# Designing a minibinder against NrdI

A tryptophan, the very last residue of the target chain, marks one edge of the binding site. Beside it lie a helix bearing isoleucine and leucine, and a hydrophobic stretch that runs from a loop into a strand. The target is NrdI from Treponema pectinovorum, the assembly flavoprotein of class Ib ribonucleoside-diphosphate reductase.

Target sequence: MKIIYATAHGSTRKFLDKLAVTDALELKDGSEKVSEDFILFTPTTGNGLVPENVKTFLKDNHLHLKAVVGNCSSARHAKTFGFAADSISQEYKVPVLFKYEGEGSQSDVTIMKNLIAAW

Starting binder, 93 residues: MRILSRLYVFFRRKEFRENRVYYRFIEKVLADDGLSFEEFAEISDEDDLAEFLRRLSPEALEQLYRFFRFARRRFGPPPDFDYLIRVLRRALR

A model of the two together, with the target as the first chain:
């Protein structure tokens, strides 16, 4: 399964490194095109919104989107915990596969590996 | 009430790939420790559930604990998630 991700502060990249994902596509401005099914990893912005590059990317590529994983920053934003993933799930009718905080614990890594393998 | 029935509200939209993935996830975590999902799903007594969960490794218990906390947040506050989370927390001590 292809992994595509956005990151604001590098937390998603670090989590994917722990997952030993070596061929994930990082979104830059969202103009990227894909021809294969993918799982999207995305942070939530400070206002609980979908990052702009993710929004742009999904306009053209959402037919290949199969699931979304939400990265959630500090407890300071607890009320907007993973809202970008929820918004994407609702708009494009795909599941939120998992949500994790920060760079992810070892347990989050193991859970995410098992969820991807169970896909 | 069996675990399968307690989780029915959680999994009743089985046509979604998400629901199959969650069944397979639980099955895999149990199977990695040599335990069956079918035995788990049929448990109705809390003491039997606690005894079953104590057969899991600490790593498997932590995975299930974190997963059901995620599921509770994702699907809202049905009492059955709180029940499972409580028994898992006891088993982790």
């Amino acid at each position: 399964m292809k992994i595509i991700y956005a990151t604001a502060h590098g937390s998603t990249r670090k989590f994917l490194d722990k997952l030993a994902v070596t061929d994930a596509l990082e979104l830059k401005d969202g103009s990227e095109k894909v021809s294969e099914d993918f799982i999207l990893f995305t942070p939530t912005t400070g206002n609980g919104l979908v990052p702009e590059n993710v929004k742009t990317f999904l306009k053209d590529n959402h037919l290949h989107l199969k699931a979304v994983v939400g990265n959630c920053s500090s407890a300071r934003h607890a009320k907007t915990f993973g809202f970008a993933a929820d918004s994407i799930s609702q708009e494009y009718k795909v599941p939120v596969l998992f949500k994790y905080e920060g760079e992810g614990s070892q347990s989050d890594v193991t859970i995410m590996k098992n969820l991807i393998a169970a896909w | 009430m069996r675990i399968l029935s307690r989780l029915y509200v959680f999994f009743r939209r089985k046509e979604f790939r998400e629901n199959r993935v969650y069944y397979r996830f639980i099955e895999k975590v149990l199977a990695d420790d040599g335990l069956s999902f079918e035995e788990f799903a049929e448990i109705s007594d809390e003491d039997d559930l606690a005894e079953f969960l104590r057969r899991l490794s600490p790593e498997a218990l932590e995975q299930l604990y974190r997963f059901f906390r995620f599921a509770r947040r994702r699907f809202g506050p049905p009492p059955d998630f709180d029940y499972l989370i409580r028994v898992l927390r006891r088993a982790l001590r």

The binder meets the site mainly through helices 2 and 5, and each design below alters the running best. All structures and binding effects are computed, and only experiments could confirm them.

## V21→A

Binder V21, in helix 2, rests against target A118 and that terminal tryptophan, W119. For V21→A, the predicted call is no difference.

Alanine still reaches both residues, which may be why the smaller side chain suffices, although some contacts shift elsewhere. The starting binder remains the running best.

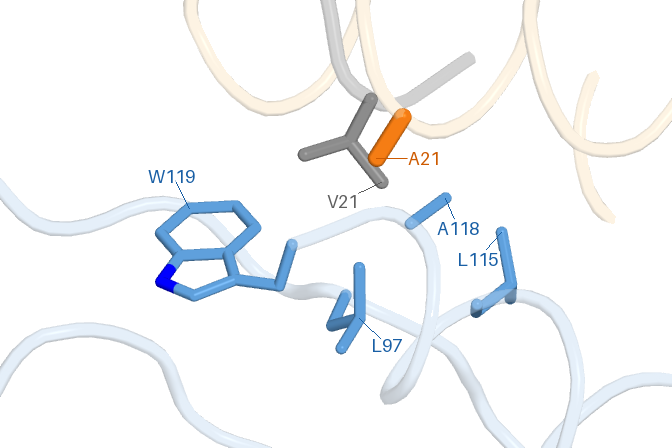
V21→A near target L97, L115, A118 and W119, with the old side chain gray, the new one orange and target residues blue. In every panel, a dashed line is a polar contact in that particular model; the text goes by what most predictions agree on, which may be fewer bonds.

## R17→I

Binder R17 sits in a loop and only grazes target W119. Swap in R17→I and the design is predicted to bind much like the running best.

Isoleucine lies against target K93 instead. One peripheral contact seems to be worth about as much as the other, and the substitution is not kept.

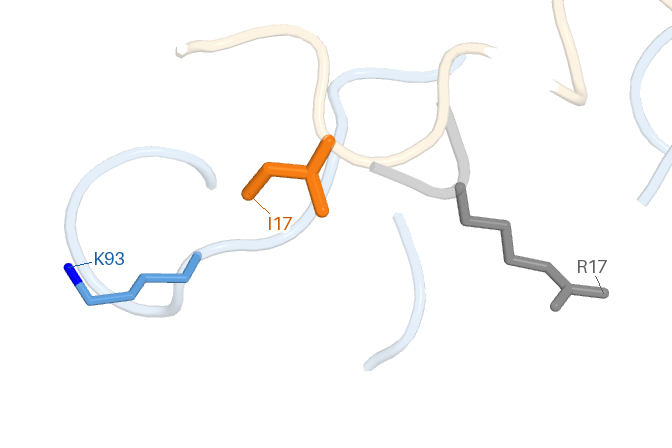
R17→I beside target K93, with the old binder laid onto the new pose.

## F25→S

Binder F25, in helix 2, lies across I111, N114 and L115 of the target helix. Relative to the running best, F25→S makes the predicted interaction far weaker.

The design has no reliable placement on the target, so there are no new contacts to read. A small polar serine probably cannot cover the hydrophobic surface that the ring buries. F25 stays.

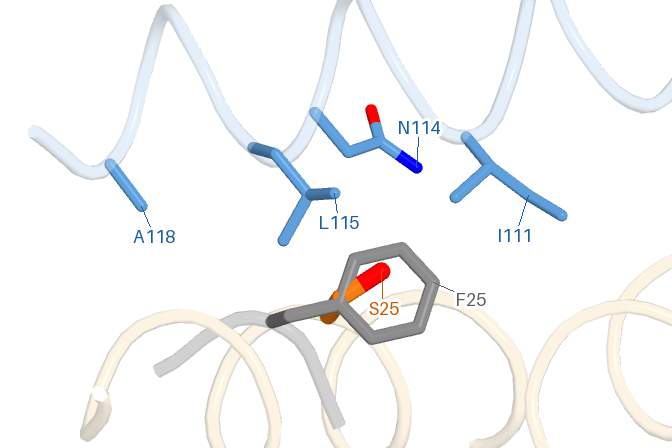
F25→S with target I111, N114, L115 and A118.

## Y23→A

Binder Y23 is also in helix 2 but makes no lasting contact with the target. The computed effect of Y23→A on binding is favorable.

Alanine makes no lasting contact either, but neighboring binder Y22 now leans against target L97. Alanine suits helices and may help this segment settle, though the contacts do not establish a cause. This design becomes the running best.

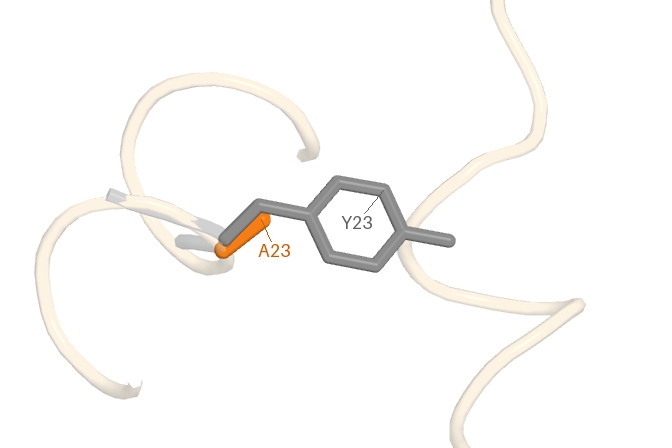
Y23→A, with no target residue close enough to be drawn.

## R66→N

Binder R66, in helix 5, forms a salt bridge with target D108 and touches I111. For R66→N, the predicted call is worse.

Asparagine hydrogen-bonds to target S107, but it is short and neutral, and the salt bridge and I111 contact disappear. Binder Y22 also stops leaning on target L97, and binder F70 leaves target V96. Arginine's reach and charge both appear useful here, and it is retained.

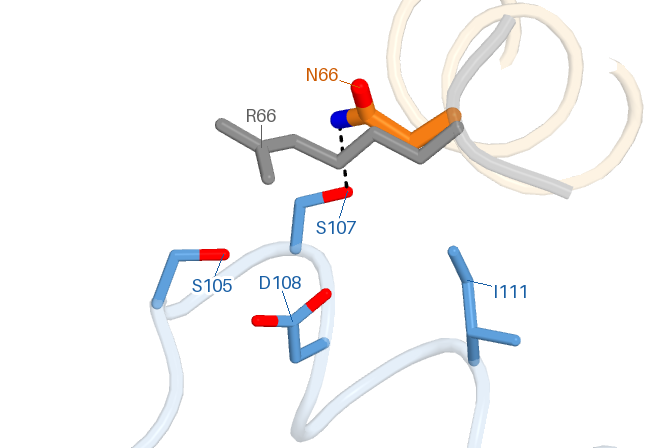
R66→N with target S105, S107, D108 and I111.

## E18→R

Binder E18, a loop residue, lies against target P95. Swap in E18→R and the design is expected to be a weaker binder.

Arginine finds no steady partner, and binder Y22 loses its side-chain contact with target L97. A new hydrogen bond from binder R74 to target S89 evidently does not compensate. The charge reversal may unsettle the loop leading into helix 2, and it is not kept.

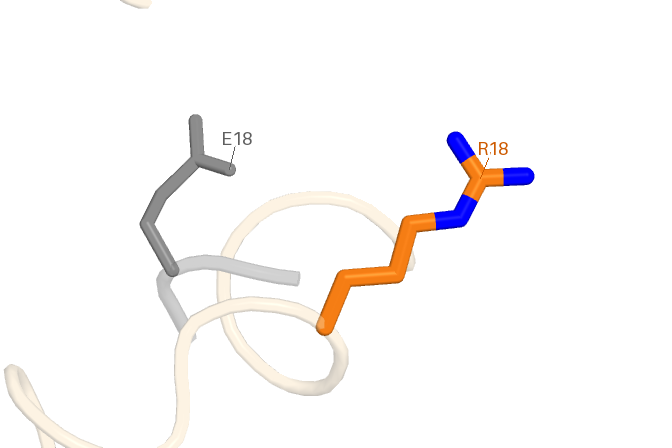
E18→R with the old binder laid onto the new pose and no target residue near enough to draw.

## K28→R + Q63→M

Binder K28, in helix 2, touches target N114. Binder Q63, in helix 5, hydrogen-bonds to the same asparagine and contacts target T110 and I111. Relative to the running best, K28→R + Q63→M makes the modelled interaction weaker.

Arginine only brushes target N114, A117 and A118. Methionine keeps the T110 and I111 contacts without the hydrogen bond, while binder R66 slips off I111. The fit along the target helix seems looser, but neither substitution can be blamed alone. Both are dropped.

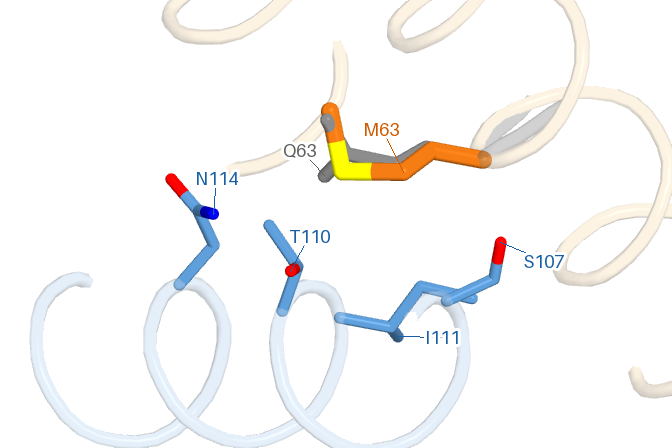
Q63→M with target S107, T110, I111 and N114.

## V21→Y

In the running best, binder V21 nestles among target L115, A118 and W119. The predicted effect of V21→Y on binding is strongly unfavorable.

No dependable bound arrangement emerges. Since alanine was tolerated here, the likely problem is size: this space seems to accept a small side chain but not an aromatic ring. Valine stays.

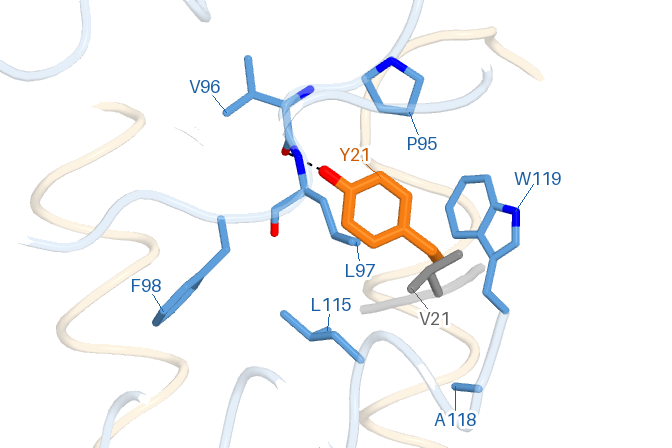
V21→Y with target P95, V96, L97, F98, L115, A118 and W119.

## V29→Y + Q63→I

Binder V29, in helix 2, only skims target N114, while binder Q63 hydrogen-bonds to it and touches T110 and I111. For V29→Y + Q63→I, the predicted call is worse.

Tyrosine now lies against N114 and supplies a hydrogen bond, and isoleucine meets target S107 and T110. Binder R66 and F67 gain contacts on the same helix. Across the site, however, binder Y22 loses side-chain contact with target L97, and binder F70 leaves V96 and L97. The pair may draw the binder toward the helix at the expense of the hydrophobic stretch. Neither is kept.

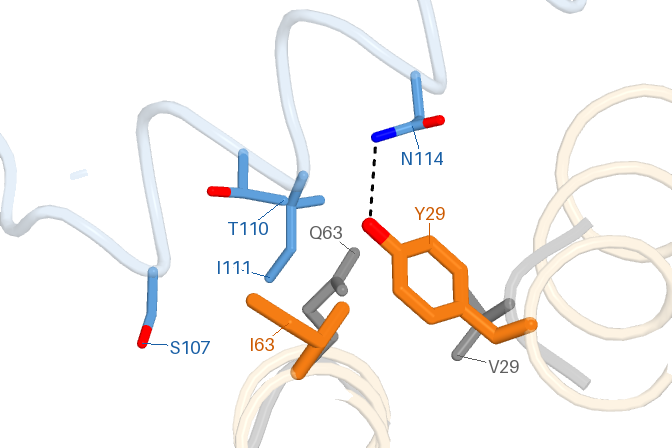
V29→Y + Q63→I with target S107, T110, I111 and N114.

## R74→W

Binder R74, in helix 5, forms a salt bridge with target D86 and touches V96 in the running best. Swap in R74→W and the design ends up a weaker binder in the prediction.

Tryptophan keeps the V96 contact but has no polar interaction with D86. Elsewhere, binder F16 replaces E18 against target P95, and V21 and R66 add contacts. Leaving an aspartate unpartnered beside a bulky ring plausibly outweighs those gains. The running best is unchanged.

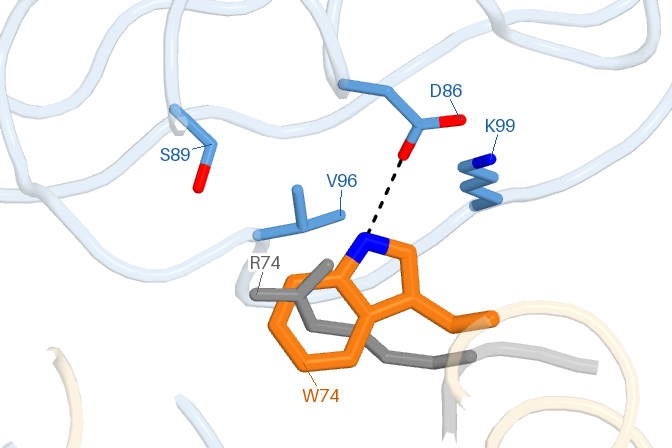
R74→W with target D86, S89, V96 and K99.

## F70→K

Binder F70, in helix 5, spans target V96, L97, F98 and K99. Relative to the running best, F70→K makes the computed interaction much weaker.

The position of the binder becomes uncertain. Lysine lacks the flat, nonpolar face that probably suits this stretch, and it would bring positive charge near target K99. F70 stays.

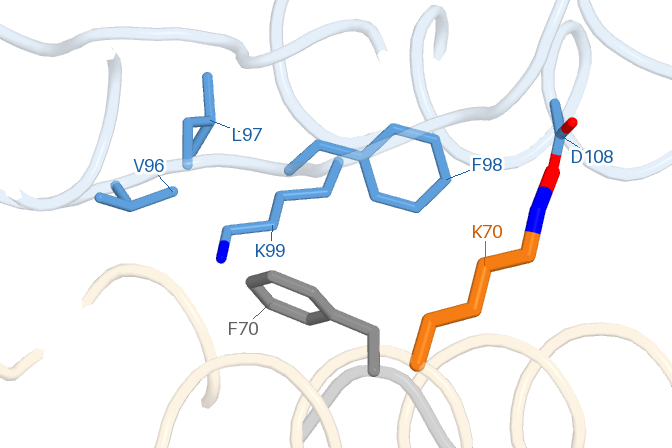
F70→K with target V96, L97, F98, K99 and D108.

## R74→Q

Binder R74 still pairs with target D86 and rests against V96. The predicted effect of R74→Q on binding is favorable.

Glutamine keeps the V96 contact and hydrogen-bonds to both target D86 and K99, although binder R66 loses touch with target I111. An amide can donate and accept hydrogen bonds, so it can serve an acid and a base together, which neither arginine nor tryptophan does well. That may matter more than the salt bridge. The running best now carries Y23→A + R74→Q.

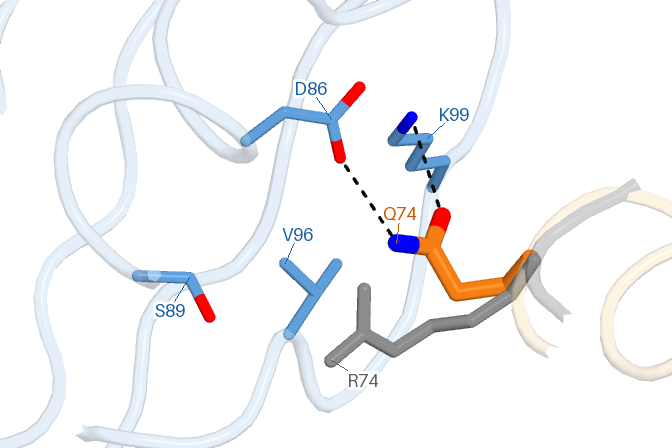
R74→Q with target D86, S89, V96 and K99.

## F25→W + F70→M

Binder F25 covers target I111, N114 and L115, and binder F70 covers target V96 through K99. For F25→W + F70→M, the predicted call is far worse.

No trustworthy complex results, even though both replacements are hydrophobic. Tryptophan may be too large, or methionine too flexible to replace a ring, and this design cannot separate the two. Both phenylalanines stay.

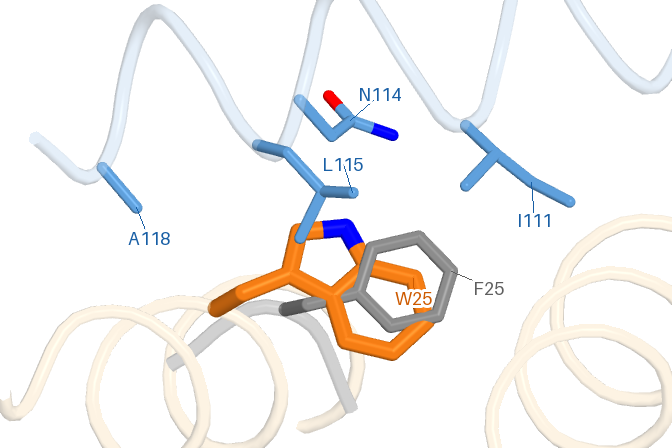
F25→W with target I111, N114, L115 and A118.

## F67→Y + F70→Y

Binder F67, in helix 5, makes only glancing contact with target I111, while binder F70 lies along target V96 through K99. Swap in F67→Y + F70→Y and the design is predicted to be a far weaker binder.

Again the binding geometry is left unresolved. Each substitution adds just a hydroxyl, but burying one without a partner is costly, and there may be no room for it. Either position could be responsible, and the pair is discarded.

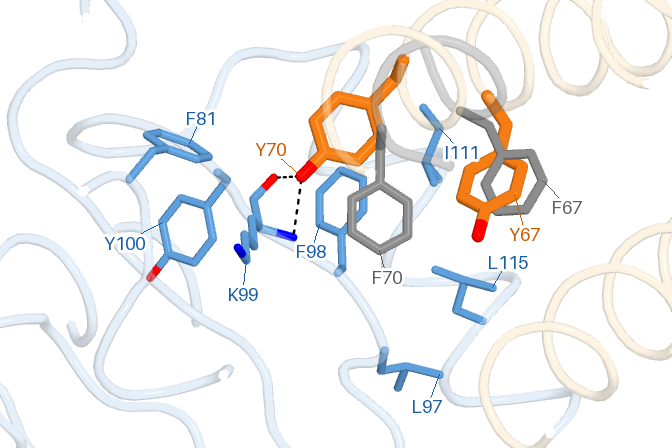
F67→Y + F70→Y with target F81, L97, F98, K99, Y100, I111 and L115.

## A60→S + Q63→V

Binder A60, in helix 5, has no persistent target contact. Binder Q63 touches target T110 and I111 and hydrogen-bonds to N114. Relative to the running best, A60→S + Q63→V makes the predicted interaction stronger.

Serine also stays clear of the target, while valine sits against target S107 and T110. Binder R66 gains contact with target S107, F67 with I111, and Q74 with K99, so helix 5 may seat more closely. The N114 hydrogen bond appears dispensable.

Isoleucine at position 63 made similar contacts in a design that fared worse, but it came with a different partner substitution, so valine cannot take sole credit. Both changes join the running best.

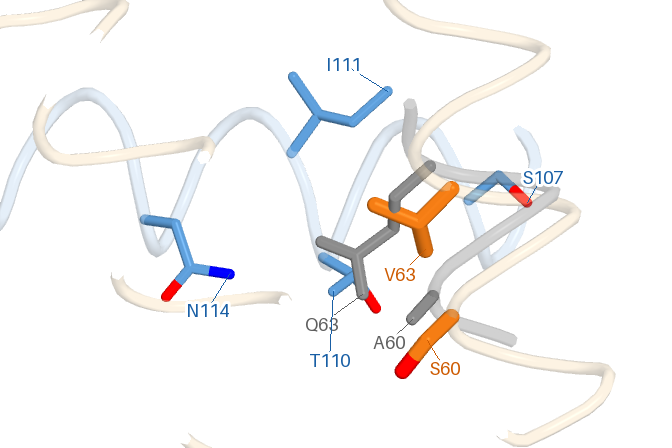
A60→S + Q63→V with target S107, T110, I111 and N114.

## Y22→M

Binder Y22, in helix 2, hydrogen-bonds to the backbone of target V96 and L97 and leans against L97 and L115. The modelled effect of Y22→M on binding is unfavorable.

Methionine holds no steady target contact. Binder V63 gains target I111 and binder F67 gains L115, while Q74 loses its close packing with target K99. Tyrosine probably suits this spot because it offers a ring to the leucines and a hydroxyl to the backbone. It is retained.

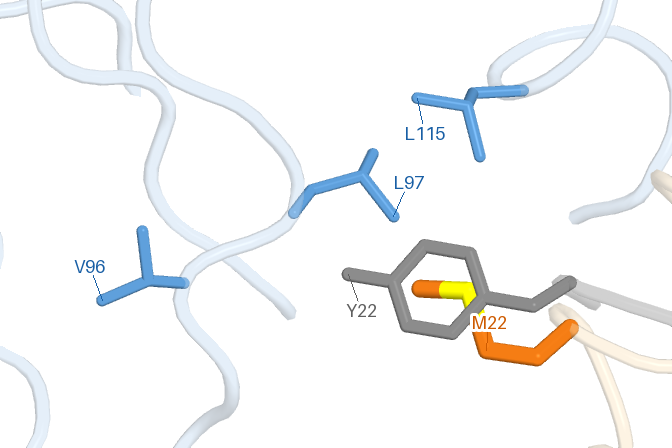
Y22→M with target V96, L97 and L115.

## Y22→M + R24→K

Binder Y22 links target V96, L97 and L115. Binder R24, also in helix 2, touches target A118 and hydrogen-bonds to its backbone. For Y22→M + R24→K, the predicted call is far worse.

Methionine again finds no steady partner. Lysine still touches A118 but loses the hydrogen bond, and binder R66 leaves target S107. The drop exceeds that of Y22→M alone, suggesting that arginine's hold on the backbone matters, at least once the tyrosine is gone. Neither substitution is kept.

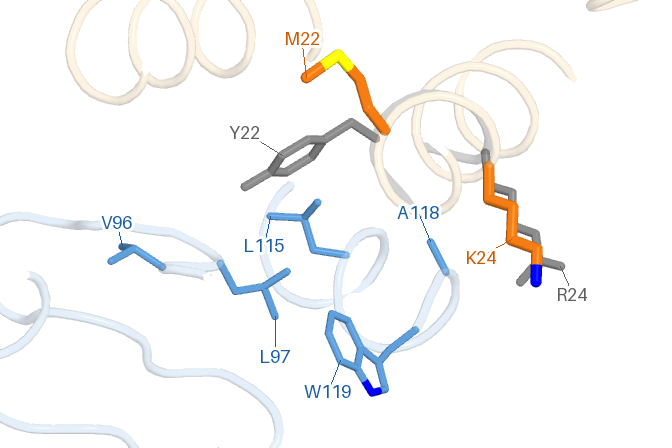
Y22→M + R24→K with target V96, L97, L115, A118 and W119.

## The resulting binder

The best design overall carries Y23→A + A60→S + Q63→V + R74→Q. It is predicted to bind far better than the starting binder, and its interface is modelled with confidence.

Final sequence: MRILSRLYVFFRRKEFRENRVYARFIEKVLADDGLSFEEFAEISDEDDLAEFLRRLSPESLEVLYRFFRFARRQFGPPPDFDYLIRVLRRALR

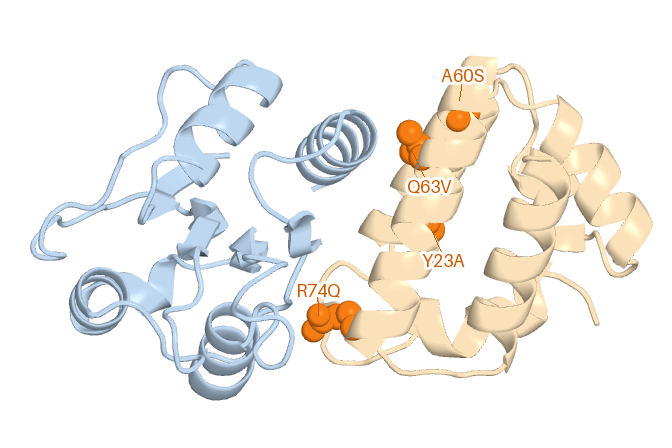
The final complex, with the target pale blue, the binder pale orange and side chains that differ from the start as orange spheres.

## What this target wants

The predictions favor a hydrophobic center built on binder F25, against target I111, N114 and L115, and binder F70, against target L97, F98 and K99. Every design that replaced either ring fared far worse. Binder Y22 adds a ring with a hydroxyl for the backbone of target V96 and L97, while binder position 21 wants a small side chain near target W119.

Around that center, they favor specific polar partners: binder R66 for target D108, R24 for the backbone of A118, and Q74 between D86 and K99. Alanine is preferred to tyrosine at binder position 23, and V63 is supported in combination with S60.

The predictions argue against bulky rings at binder positions 21 and 74, arginine at 18, a short neutral side chain at 66, and hydroxyls added at 67 and 70 together. They also give little reason to pursue contacts on the target helix that cost the binder its hold on V96 and L97.